Mutating a minibinder against a STAS/SEC14 domain-containing protein

The target is a STAS/SEC14 domain-containing protein from Chamaesiphon minutus.

Target sequence: MESIVLMSEAVGEVAISDIAMIPRIENERDRLSIAIVYSESDYGNADISGTPESLRQVCQFMIDFVESDRVEATIATLNVDPVPYDRCLQFLSIRREVGAVKVSAIDDKLEIVGNGDRLTTFADWFNFPDDTANGYHCHHEPWDGNEEWVHPQSLPLVIGVGSR

Starting binder: MSREEIEEKAKELAKKLKEYGVQPYEIKSILDIVEDKLDDIEDEEVLETIAKILMEILEDFSGSEDNPLTDEEKDEKIEDYIELLKEV

Modelled complex:
């Protein structure tokens, strides 16, 4: 069954039930207000950036996924000038899999895989205080001794606070 | 000395720093700070200060061609400039 009934609930009239009738608000985000940029040079790396509010939306997206029955979820991200990185990725995807968190760049997606407990801990990396200064960033990358949490082949990832 | 001119200078700086081996996440930190200041600012004196700092970074890294910096020296210089930009 590949047909989907699209329902528009953009209601232009609310007079009958102001208390009980609220214009339809999109229940699920169709785009995150963060940017993903990537370089495949000698030190392959990626950067996810946004405002603290936008980065918390990533946290919530991941938590909602972990608490669901879904095996995979993909969501669009912002299209920005990737400088100084090589290119801008267009999607963030998350997939349930045994093991530690592994970040990979595949085509135009940044893919994050891991088991539920590890993904839940990883989601908290996107929580920053509202007054965090632009330019602040954290590094999520494999090291000796963190293999239980970060897969040894995980792409180095910077999570940064910016105006997006 | 318009916002657009400063943005173009910041992109030129980013390309030069990348050529000099500065890490992309450090360059992006600089660009993110500059963007934040440009979004907040209508004061021409502050815009001029930002432009002067960007030019100084360009000159400093260009001037080290005869005596290439180590990775640690690059990081230290970049951290100093990041701090300077935050104070603007």
């Amino acid at each position: 069954m590949e047909s989907i009934v699209l329902m528009s609930e953009a209601v232009g009239e609310v007079a009958i039930s102001d208390i009980a009738m609220i214009p339809r608000i999109e229940n699920e985000r169709d785009r995150l207000s963060i940017a993903i940029v990537y370089s495949e040079s000698d030190y392959g790396n990626a950067d996810i950036s946004g405002t603290p509010e936008s980065l918390r939306q990533v946290c919530q997206f991941m938590i909602d996924f972990v608490e669901s029955d879904r095996v995979e979820a993909t969501i669009a991200t912002l299209n920005v000038d990737p400088v100084p990185y090589d290119r801008c990725l267009q999607f963030l995807s998350i997939r349930r899999e045994v093991g530690a968190v592994k970040v990979s760049a595949i085509d135009d997606k940044l893919e994050i895989v891991g088991n539920g407990d590890r993904l839940t801990t990883f989601a908290d990396w996107f929580n920053f205080p509202d007054d965090t200064a632009n330019g602040y960033h954290c590094h999520h990358e494999p090291w000796d001794g963190n293999e239980e949490w970060v897969h040894p082949q995980s792409l180095p990832l910077v999570i940064g606070v910016g105006s997006r | 000395m318009s916002r657009e001119e400063i943005e173009e200078k910041a992109k030129e700086l980013a390309k030069k720093l990348k050529e000099y081996g500065v890490q992309p996440y450090e360059i992006k930190s600089i660009l993110d700070i500059v963007e934040d200041k440009l979004d907040d600012i209508e004061d021409e004196e502050v815009l001029e200060t930002i432009a002067k700092i960007l030019m100084e970074i360009l000159e400093d890294f260009s001037g080290s061609e005869d005596n290439p910096l180590t990775d640690e020296e690059k990081d230290e210089k970049i951290e100093d400039y990041i701090e300077l930009l935050k104070e603007v």

Nothing here is measured: the structures are computed, and each effect on binding reflects a model's judgment of the interface.

The first candidate puts K28Y into the binder's helix 2, where lysine forms a salt bridge with target D47, hydrogen bonds to S49 and lies against P84 and Y85. It ranks far lower than the start. No reliable bound structure emerges, but tyrosine probably cannot replace the charge pairing and may be too bulky.

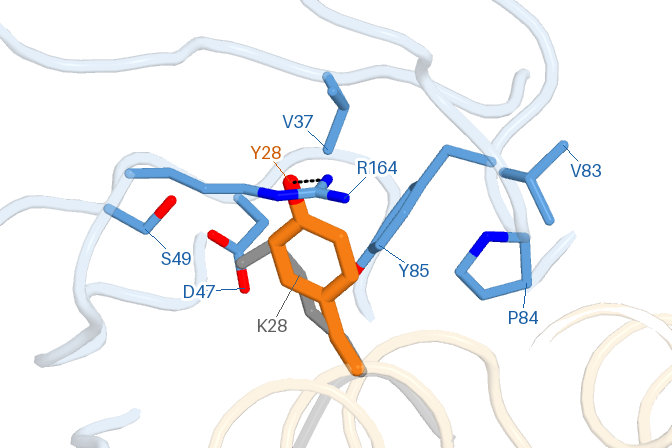
K28Y near target D47, S49, P84 and Y85, with the old side chain gray, the new one orange and target residues blue. In every panel, a dashed line is a polar contact in that particular model; a bond that most other predictions lack is treated as absent in the text.

Next come K18E, Y25F and I27M. On helix 1, K18 pairs with target D86 and hydrogen bonds to the P84 backbone. On helix 2, Y25 rests on target H137, H139 and V158, and I27 on P84. The combination is predicted to bind far worse. F25 and M27 keep their partners, while E18 loses both polar links, making an acid near target D86 the main suspect.

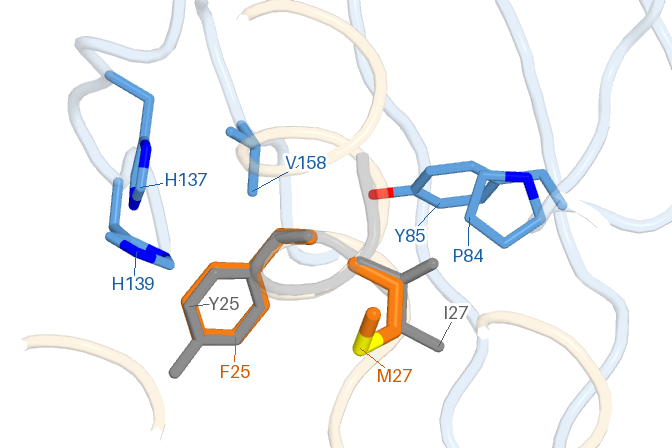
Y25F and I27M with target P84, H137, H139 and V158.

K18A alone trims away the side chain that reaches target P84 and D86. This candidate ranks lower. Alanine makes no lasting contact, suggesting that the lysine's polar links matter.

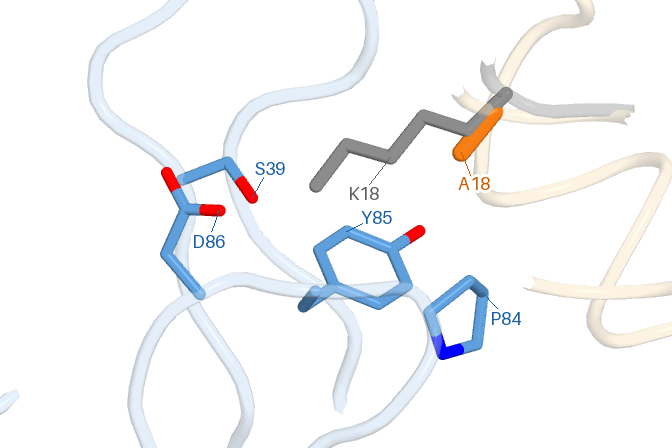
K18A beside target P84 and D86.

P24G, E35R and D36I change helix 2, where P24 touches target Y85, E35 meets target S163 and R164, and D36 lies on target N134. Predicted binding is worse. G24 only grazes the target, R35 hydrogen bonds to S163 but has no R164 salt bridge, and I36 stays on N134. Binder S29 also loses its hydrogen bond to the target G135 backbone. Glycine's flexibility and the charge reversal could both contribute.

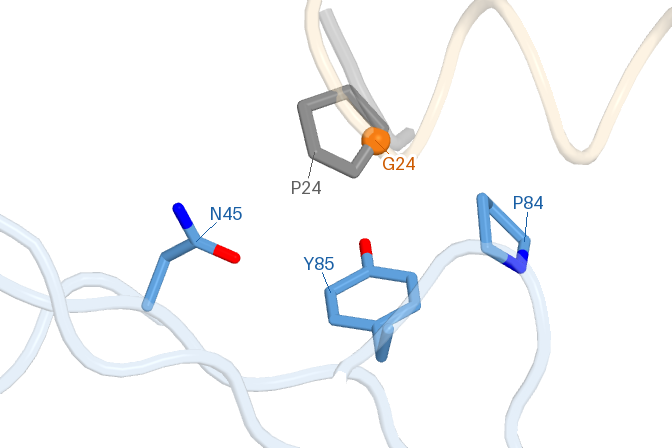
P24G beside target P84 and Y85.

K11N, D36N and D39N neutralize three binder charges: K11 on helix 1 pairs with target D81, D36 touches target N134, and D39 brushes target S163. The result ranks lower. Only N36 retains its contact, so the missing salt bridge may be part of the cost.

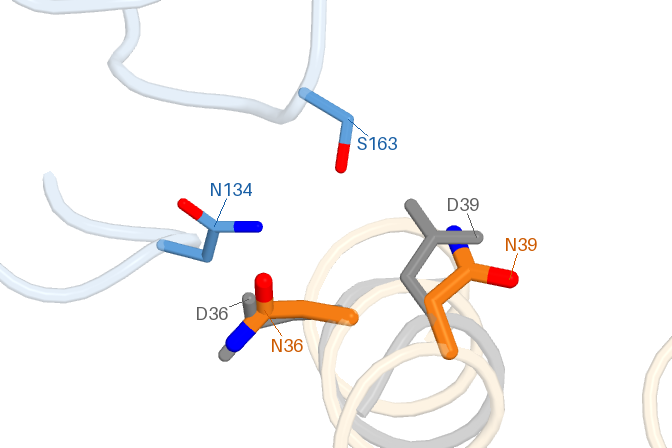
D36N and D39N with target N134 and S163.

K11R offers target D81 a different positive partner. The ranking is essentially unchanged. Arginine only skims target D81 and V83, so a nearby positive charge may suffice. The starting design remains the current lead.

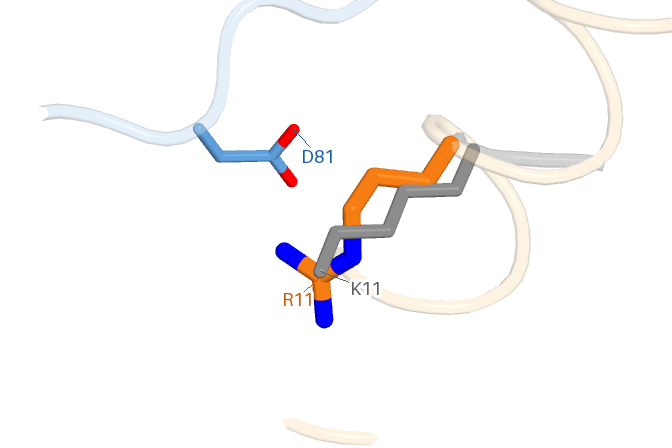
K11R facing target D81.

L31Y, D32M and I33V alter consecutive helix 2 residues. L31 sits on target V83, while D32 and I33 lightly touch target N134 and G135, with D32 also near V161 and G162. This candidate ranks far lower and cannot be docked with confidence. Crowding by the larger side chains is possible, but there are no contacts to confirm it.

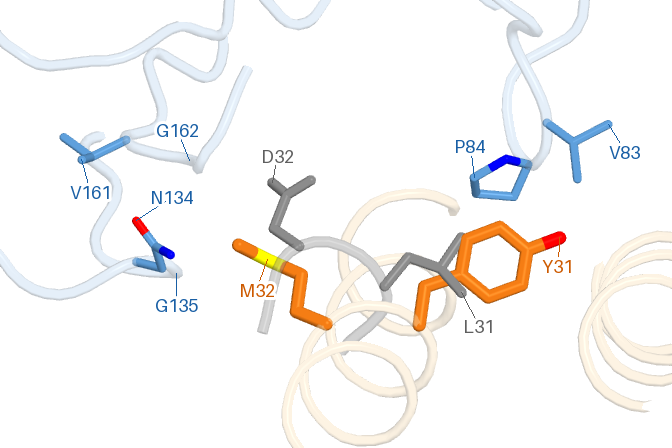
L31Y and D32M among target V83, N134, G135 and G162.

K18D puts an acid in place of the lysine that engages target P84 and D86. It is predicted to bind far worse. Aspartate holds no contact, and since alanine costs less, repulsion from D86 probably adds to the loss.

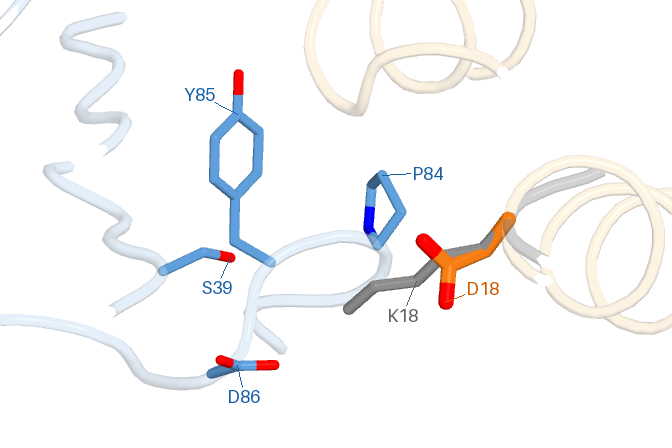
K18D near target P84 and D86.

P24L replaces the proline lying against target Y85, early in helix 2. It ranks higher and becomes the current lead. Leucine covers both target P84 and Y85, likely burying more of their nonpolar rings.

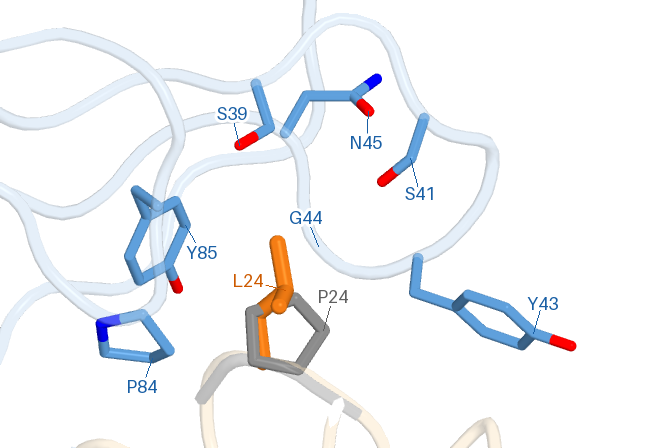
P24L alongside target P84 and Y85.

Y25N, K28Y and S29H change the binder's ring on target H137, H139 and V158, its lysine at target D47, and its serine bonded to target G135. The candidate ranks far below the current lead, with no dependable placement. K28Y is already damaging alone, so the effects of the other two cannot be read.

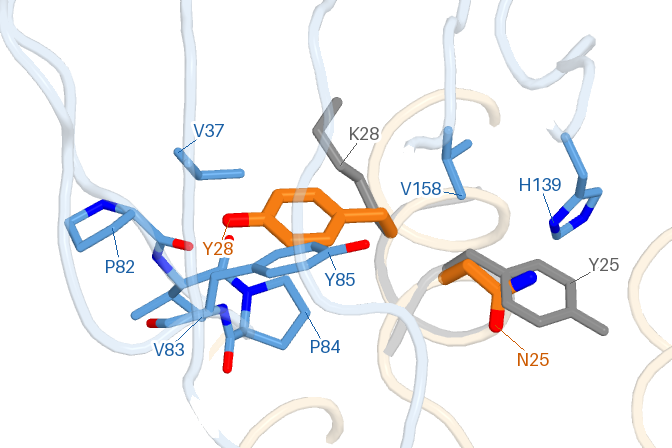
K28Y and Y25N laid onto the earlier design's pose, near target P84, Y85, H139 and V158.

E35Y replaces a glutamate that, in the current lead, only brushes target S163. It is predicted to bind better and is carried forward. Tyrosine lies against target R164, which also gains salt bridges from binder E7 and D39. The ring may hold the arginine where both acids can reach it.

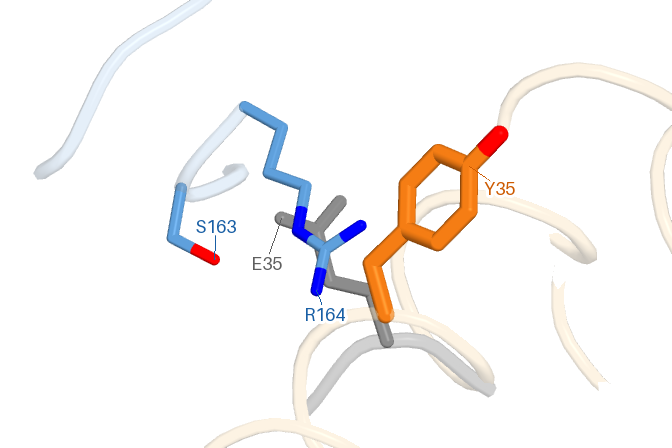
E35Y with target S163 and R164.

K18R, K28A and Y35V change the residues engaging target D86, D47 and R164, respectively. Together they rank far lower. R18 preserves the lysine's links, but A28 retains only target P84, V35 loses contact, and both salt bridges to R164 disappear. The shortened side chains at 28 and 35 are the likelier causes.

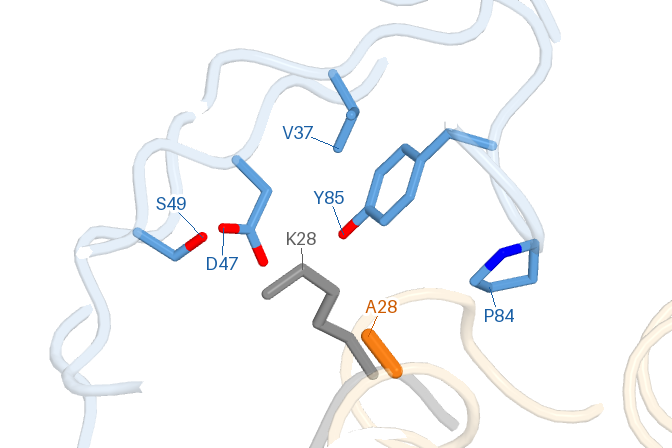
K28A near target D47, S49, P84 and Y85.

E7R, Y35E and D39E replace all the binder's partners for target R164. Predicted binding weakens. R7 and E35 make no stable contact and E39 just reaches target S163, consistent with the cluster around R164 being useful.

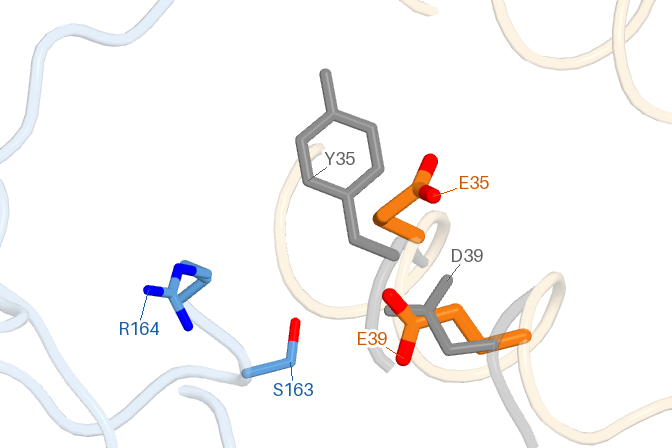
Y35E and D39E beside target S163 and R164.

K28R keeps the positive charge facing target D47 and S49. It ranks lower. Arginine maintains both polar links and reaches target V37, but leaves P84. Elsewhere, new backbone hydrogen bonds form, while binder E7 loses target R164 and S29 loses its bond to G135. The larger group may shift how the binder sits.

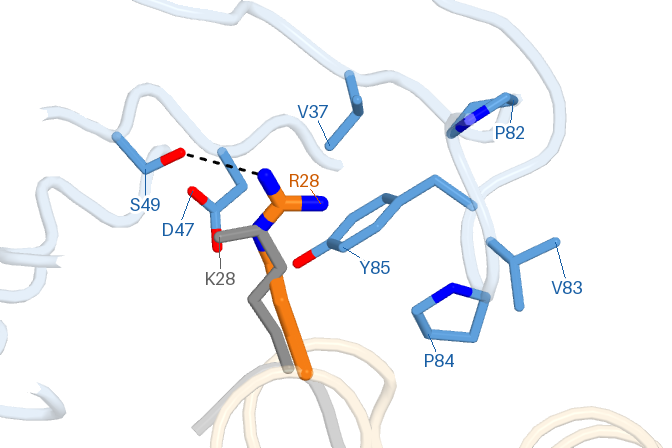
K28R among target V37, D47, S49 and Y85.

K11R, Y25L and Y35D alter the binder's contacts with target D81, the H137/H139/V158 patch and R164. The candidate is predicted to bind worse. R11 keeps the salt bridge, but L25 misses target H139, D35 has no steady partner, and binder K28 loses its bond to S49. Since K11R alone is neutral on the starting design, losing one or both aromatic rings probably explains the drop.

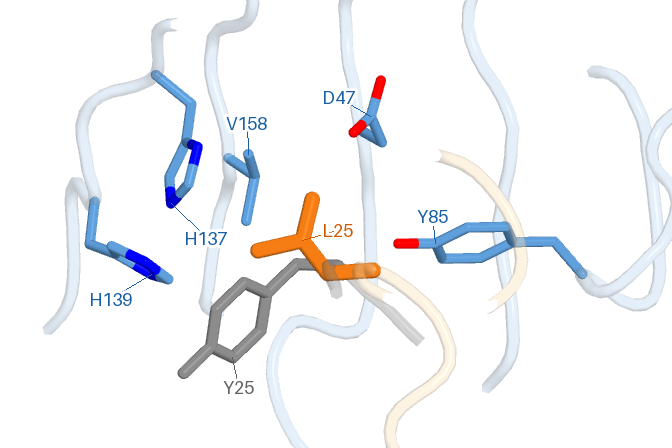
Y25L against target H137, H139 and V158.

S2T and Q23K in the binder's loops, with T49N in helix 3, change residues that have no regular target contact. This candidate ranks higher, and all three mutations enter the current lead. Only K23 reaches the target, grazing Y43, so the contacts do not really explain the gain.

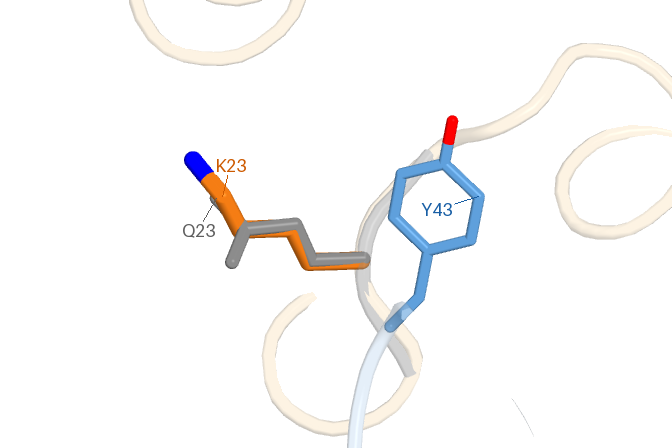
Q23K near target Y43.

Y35N exchanges the ring on target R164 for a small amide. It ranks lower. N35 makes no lasting contact and binder E7 loses its salt bridge, supporting the idea that tyrosine organizes this site.

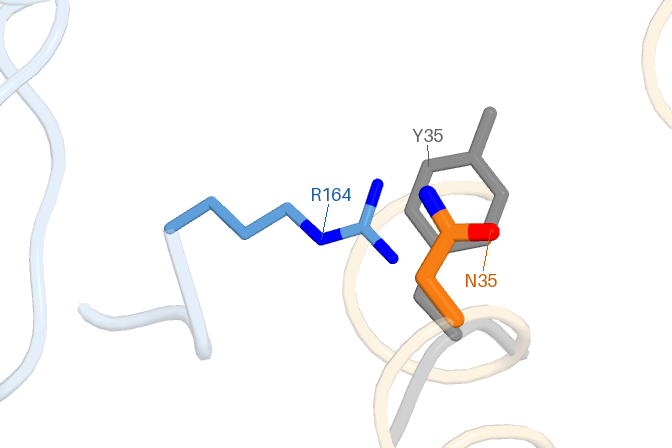
Y35N beside target R164.

E7R, K23P and I33V change an acid paired with target R164, the lysine near target Y43, and an isoleucine skimming target N134 and G135. Predicted binding is far worse. None of the replacements holds a contact. Repulsion from R164 and a proline-constrained loop are plausible causes that cannot be separated here.

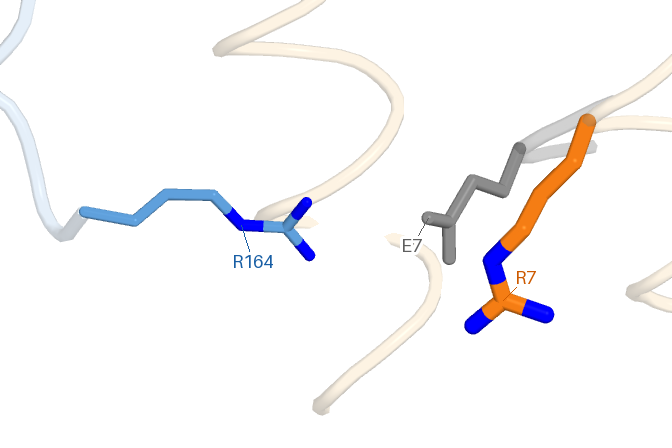
E7R facing target R164.

The best design overall carries S2T, Q23K, P24L, E35Y and T49N. It ranks far above the start, with a confidently predicted interface.

Final binder: MTREEIEEKAKELAKKLKEYGVKLYEIKSILDIVYDKLDDIEDEEVLENIAKILMEILEDFSGSEDNPLTDEEKDEKIEDYIELLKEV

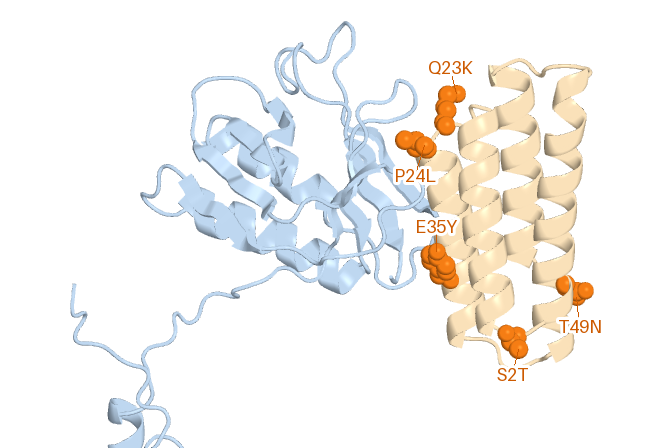
The final complex, with the target pale blue, the binder pale orange and side chains that differ from the start as orange spheres.

For this target, the predictions favor an interface carried by binder helix 2, with charged support from helix 1. Position 28 prefers lysine for target D47 and S49, even over arginine. Positive side chains at binder 18 and 11 suit target D86 and D81. Leucine at 24, alongside nonpolar residues at 27 and 31, covers the target's V83 to Y85 loop. An aromatic ring at binder 25 spans target H137, H139 and V158, and tyrosine at 35, with acids at 7 and 39, surrounds target R164. Binder S29 bonds to the target G135 backbone, though its contribution is never isolated.

The predictions argue most strongly against an acid at binder 18 or tyrosine at 28. They also disfavor a small side chain at 35 and, on evidence from combined mutations only, glycine at 24, arginine at 7 and extra bulk at 31 and 32.